Researcher: How does a nanobody grip a surface where charged lysines sit among small residues and greasy helical side chains? The target is a bacterial DUF4287 domain-containing protein.

Target sequence: MSFQAYLNTIKSKTGKGPQDFRKQAEEKGLTQNGELKSSTKAGDIVKWLKDDYELGHGHAMAIYALLKGIKNEDSE

Starting nanobody: EVQLQASGGGFVQPGGSLRLSCAASGATVSSYNNGWFRQAPGKEREFVSAIYSDSPDSHYYADSVKGRFTISRDNSKNTVYLQMNSLRAEDTATYYCAWWDEGDFDGELGYWGQGTQVTVSS

Co-folded model of the target and the binder:
Amino acid sequence: MSFQAYLNTIKSKTGKGPQDFRKQAEEKGLTQNGELKSSTKAGDIVKWLKDDYELGHGHAMAIYALLKGIKNEDSE
Amino acid sequence: EVQLQASGGGFVQPGGSLRLSCAASGATVSSYNNGWFRQAPGKEREFVSAIYSDSPDSHYYADSVKGRFTISRDNSKNTVYLQMNSLRAEDTATYYCAWWDEGDFDGELGYWGQGTQVTVSS
């Protein structure tokens, strides 16, 4: 499944896109200046997205990849 | 070549316990995220538990198993375990272990073991 397919499903389920998750991550103190803090671990992101949006593990890991900068809105 | 070998499944009564093992060759357990997933017939595969490589002392669980299942690993044996206590009929599934890195979503592009069947009689 492509990264865009994960983002499309996430948008369908939550109504939120990449910028929304970046903004919320900053507000929750998980990122600072748009970058994950060294204290923020993959499991913290998985838990946040499960708790707030009921996102499954794979979709949560897609958002983690987004926040870590490995993937972006143009990624395949 | 990385190979994962899952074992330890079986038949058990409700309330019973089983311990699953996932041993690896060709890769070092601490270099990957390690996790357990399960799939019951006719259902989608679901996340059970994980240890992430960036936080090896923190263990993560699906809500349905929290408090009953414990993930652990033994770096000297290159093995990840899932201790399953207080088993219920709803835990009946094929259990898969998976090891993946940050670029893999839900372990689809990572390494997977063959499944081991867990059956809890109702």

Modeller: It has to bury nonpolar surface without stranding polar groups. All structures and outcomes here are computed, not measured. Numbering runs sequentially along each chain, not by an antibody scheme.

Researcher: Tighter or looser binding after D104L and D106I in the nanobody's CDR3?

Modeller: Looser, by prediction, with no reliable pose. D104 only grazes target M61, but D106 hydrogen-bonds to target Y6 and rests on G58. Isoleucine cannot make that bond, which may contribute. The starting design stays.

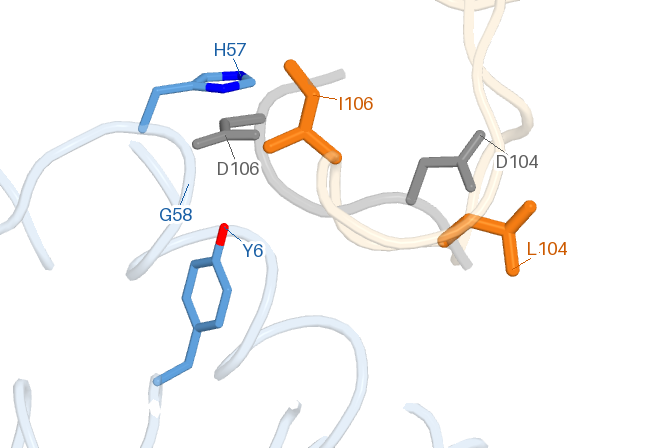
D104L and D106I near target Y6, H57 and G58, with old side chains gray, new ones orange and target residues blue. The close-ups each come from a single predicted structure, whose polar contacts are dashed; the text counts only contacts that most of the models share.

Researcher: Would S55G in CDR2 with E108D in CDR3 be an upgrade?

Modeller: Yes, a large predicted upgrade, and both are kept. Position 55 gives up contact with target K41, while binder S58 now meets K41 and hydrogen-bonds to the backbone of target A42 and G43. Perhaps glycine lets the loop settle differently. D108 merely brushes target M1, binder Y60 leaves G43, and D106 loses its bond to Y6. Neither substitution can take sole credit.

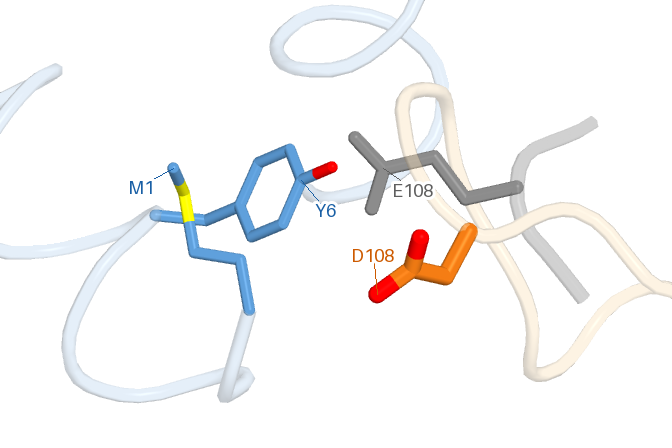
E108D beside target M1 and Y6.

Researcher: How does H59S with E102V rank against the best design so far?

Modeller: Far below it in predicted binding, with no dependable pose. H59 in CDR2 hardly reaches the target, whereas E102 in CDR3 forms a salt bridge with target K68 and lies against Y64 and I70. Losing that charge pair is the likelier cost.

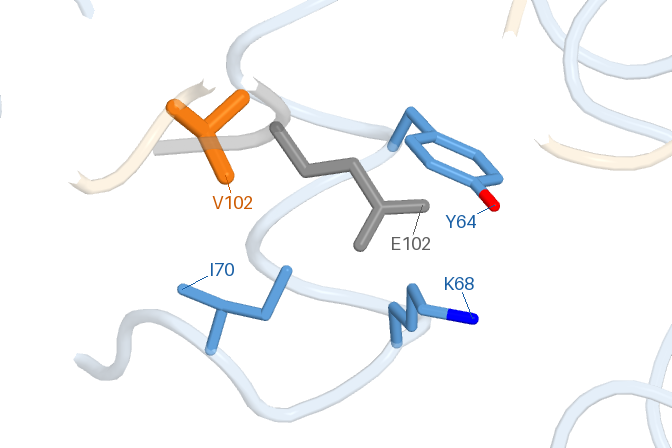
E102V near target Y64, K68 and I70.

Researcher: Tighter or looser with Y52P, F105T and G107Y?

Modeller: Much looser, as modelled, and the placement is uncertain. Y52 in CDR2 covers target A42, G43 and M61 and hydrogen-bonds to H57. In CDR3, F105 lies on a largely nonpolar patch including target F3, M61, A62 and A65, while G107 has no lasting contact. Removing both rings plausibly sacrifices too much packing.

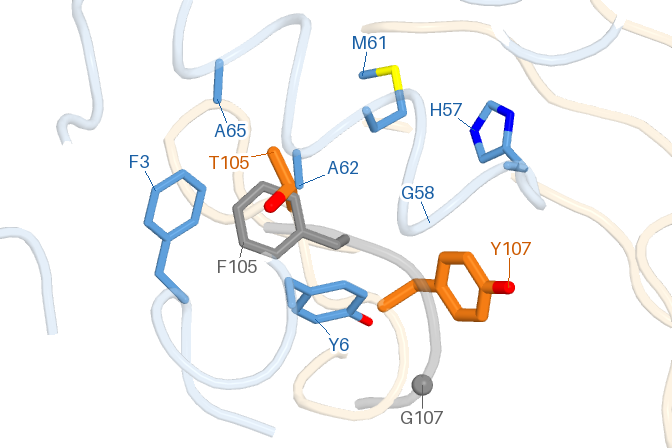
F105T and G107Y by target F3, Y6, H57, G58, M61, A62 and A65.

Researcher: Suppose someone swaps in Y52E and D108E. An upgrade?

Modeller: No, a steep predicted downgrade, without a trustworthy pose. D108E restores the starting residue at a marginal contact. Y52E puts a charge where a ring meets target A42, G43 and M61, probably a poor trade.

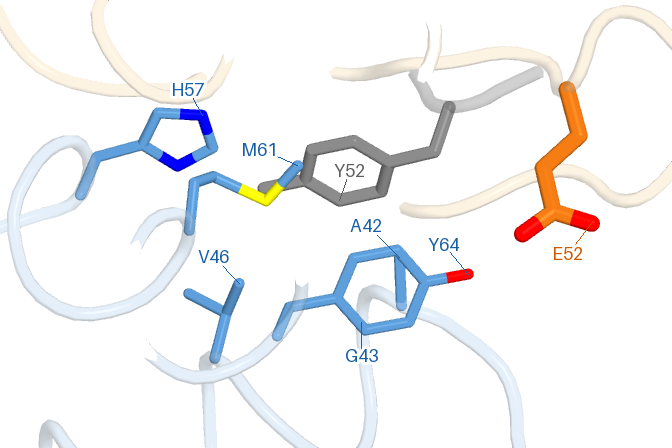
Y52E among target A42, G43, V46, H57, M61 and Y64.

Researcher: Where do F105V, D106T and G107A rank together?

Modeller: Above the best design so far in the predictions, so all carry forward. V105 keeps target A62, A65 and K71 but lets go of F3, Y6, G58 and M61. T106 trades aspartate's hydrogen bonds to target H57 and the G58 backbone for one to Y6, and nestles against Y6 and G58. A107 makes no stable contact, and binder E102 leaves Y64. Threonine may suit this spot because it bonds and packs without burying a charge, though its share is not isolated.

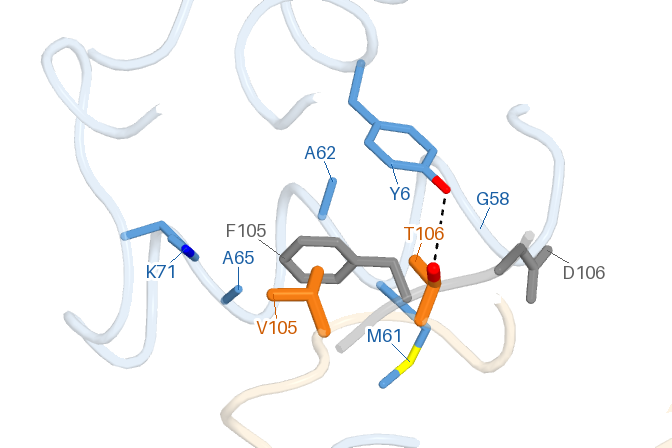
F105V and D106T against target Y6, G58, M61, A62, A65 and K71.

Researcher: Tighter or looser after D54N, S58K and T106E?

Modeller: Far looser, the prediction says, with no clear pose. In CDR2, D54 and S58 both touch target K41 and hydrogen-bond to the backbone just beyond it. Lysine at 58 could repel K41, and glutamate may be too long for T106's place beside Y6.

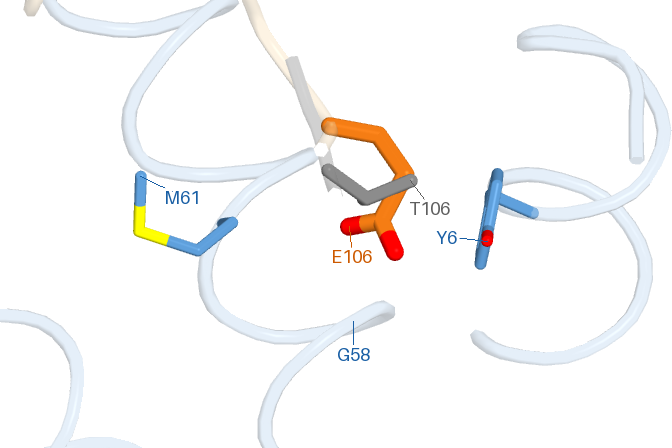
T106E near target Y6, G58 and M61.

Researcher: Would S31T in CDR1 with D101G in CDR3 be an upgrade?

Modeller: Yes, a predicted upgrade, giving a new best design so far. Neither position holds a steady target contact before or after, so contacts do not explain it. A change in loop shape is one possibility.

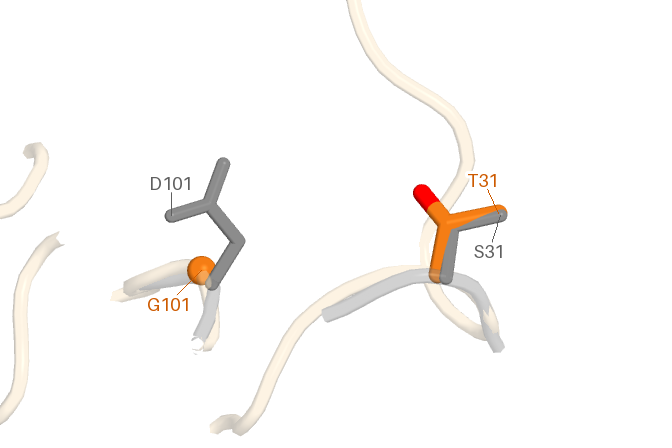
S31T and D101G, with no target residue close enough to draw.

Researcher: How should S58Y, T106L and D108Y be ranked?

Modeller: Far lower in computed binding, and no convincing pose emerges. By now D108 hydrogen-bonds to target Y6, as T106 does, while S58 bonds to the target's backbone. Bulkier replacements probably cannot keep those short-range bonds.

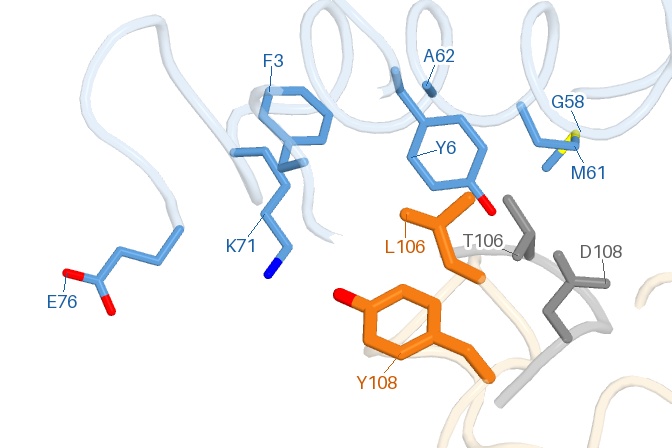
T106L and D108Y near target F3, Y6, G58, M61, A62, K71 and E76.

Researcher: Tighter or looser with E102A and D108Q?

Modeller: Much looser in prediction, with the pose unresolved. Alanine cannot make E102's salt bridge to target K68. Glutamine can hydrogen-bond, but its extra length may not suit D108's link to Y6.

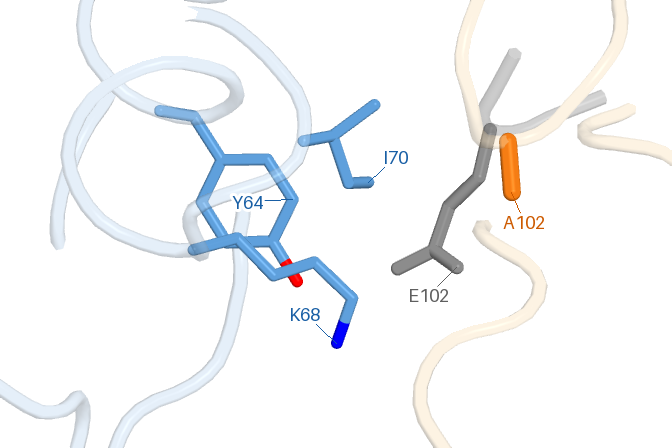
E102A beside target Y64, K68 and I70.

Researcher: Is E102Q with V105D and D108F an upgrade?

Modeller: No, a large modelled downgrade, lacking a credible pose. Glutamine keeps E102's reach but drops the charge facing target K68. Aspartate brings charge to V105's contact with A62 and A65, and phenylalanine cannot hydrogen-bond to Y6. Any of these could be responsible.

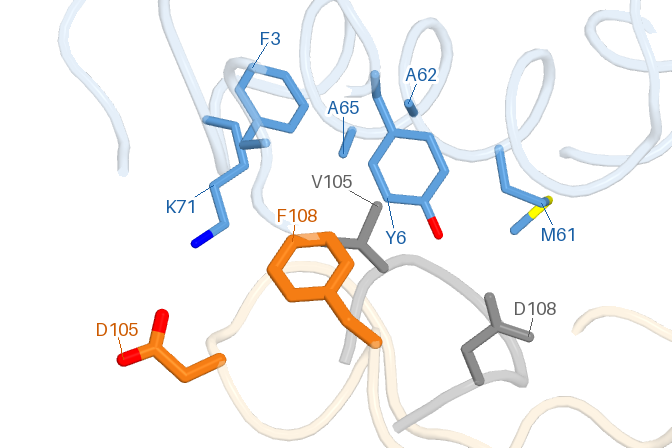
V105D and D108F near target F3, Y6, M61, A62, A65 and K71.

Researcher: Where does D54S with W100I rank?

Modeller: Far below the best design so far, with no firm predicted pose. Serine is shorter than D54 and lacks its negative charge near target K41. In CDR3, W100 leans on target H57, and isoleucine offers no comparable flat face. Both losses may matter.

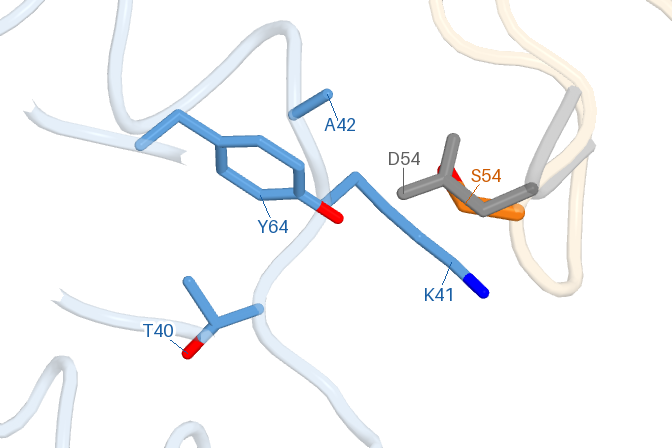
D54S near target T40, K41, A42 and Y64.

Researcher: Tighter or looser after E102P and D108A?

Modeller: Far looser is expected, and no pose is reliable. The side chains pairing with target K68 and Y6 both disappear, and proline may also distort CDR3.

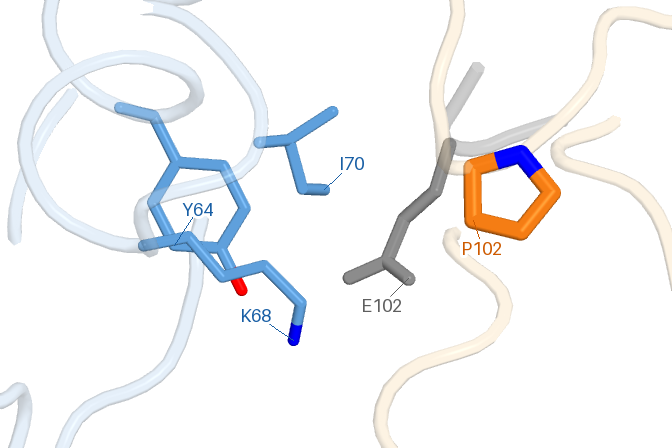
E102P beside target Y64, K68 and I70.

Researcher: Suppose Y52N and D108K go in. An upgrade?

Modeller: No, a sharp predicted downgrade, with the placement in doubt. Asparagine is polar but probably too short to cover target M61 and reach H57 as Y52 does. Lysine reverses the charge of D108, which bonds to Y6.

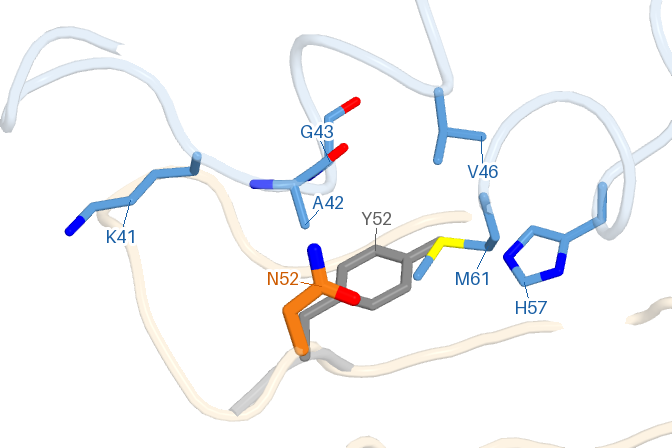
Y52N among target K41, A42, G43, V46, H57 and M61.

Researcher: How does Y52K with D54E rank?

Modeller: Far lower by prediction, without a secure pose. Lysine lacks Y52's ring for packing on target A42, G43 and M61. Glutamate keeps D54's charge, but may overshoot its hydrogen bond to the A42 backbone.

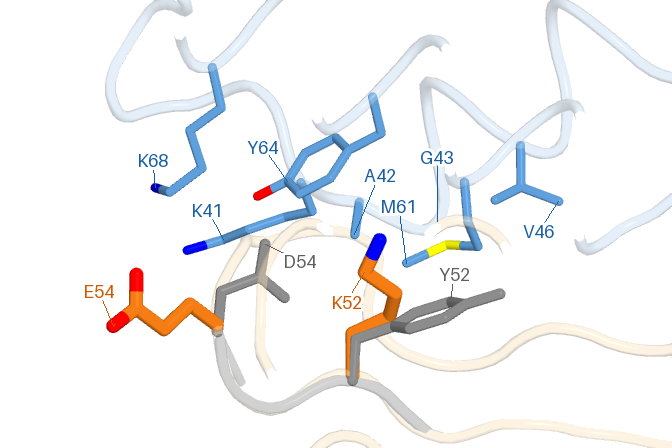
Y52K and D54E near target K41, A42, G43, V46, M61, Y64 and K68.

Researcher: Tighter or looser with Y52R and S58N?

Modeller: Much looser, as computed, with no believable pose. Arginine brings positive charge to Y52's largely nonpolar seat, and asparagine may crowd the spot where S58 bonds to target A42 and G43.

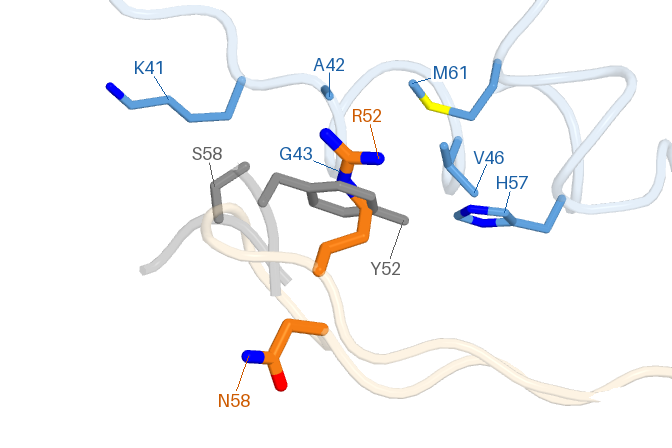
Y52R and S58N near target K41, A42, G43, V46, H57 and M61.

Researcher: Which design comes out best overall?

Modeller: The one carrying S31T, S55G, D101G, F105V, D106T, G107A and E108D. It is predicted to bind far better than the start, with a confidently modelled interface.

Final nanobody: EVQLQASGGGFVQPGGSLRLSCAASGATVSTYNNGWFRQAPGKEREFVSAIYSDGPDSHYYADSVKGRFTISRDNSKNTVYLQMNSLRAEDTATYYCAWWGEGDVTADLGYWGQGTQVTVSS

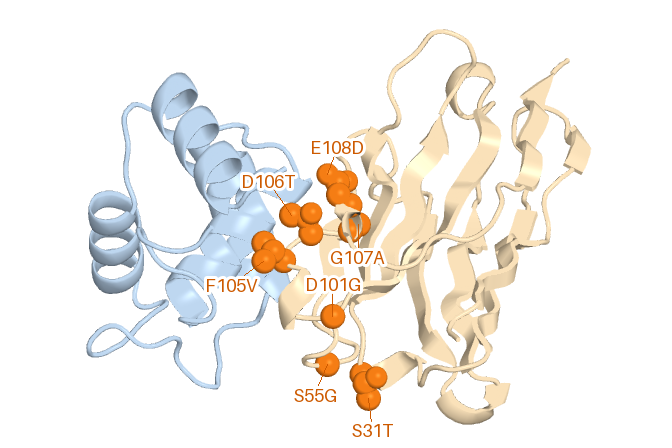
The final complex, target pale blue and nanobody pale orange, with side chains that differ from the start as orange spheres.

Researcher: What does this target want from a binder?

Modeller: In CDR2, the predictions favor tyrosine at 52, spanning target A42, G43, M61 and H57, with short polar D54 and S58 bonding to the backbone around A42. In CDR3, they favor aromatic W100 against H57, acidic E102 facing K68, a nonpolar residue at 105 over A62 and A65, and compact hydrogen-bonding T106 and D108 at Y6. Glycines at 55 and 101 accompany gains without steady contact.

The framework contributes too: binder F47 meets target H57, and Y60 lies on V46, K47 and K50, though binder K66 sits near the like charge of target K47.

Because substitutions always come in groups, each preference is an inference. The predictions argue against replacing Y52, removing E102's charge, making 105 polar, or putting longer side chains at 54, 58, 106 and 108.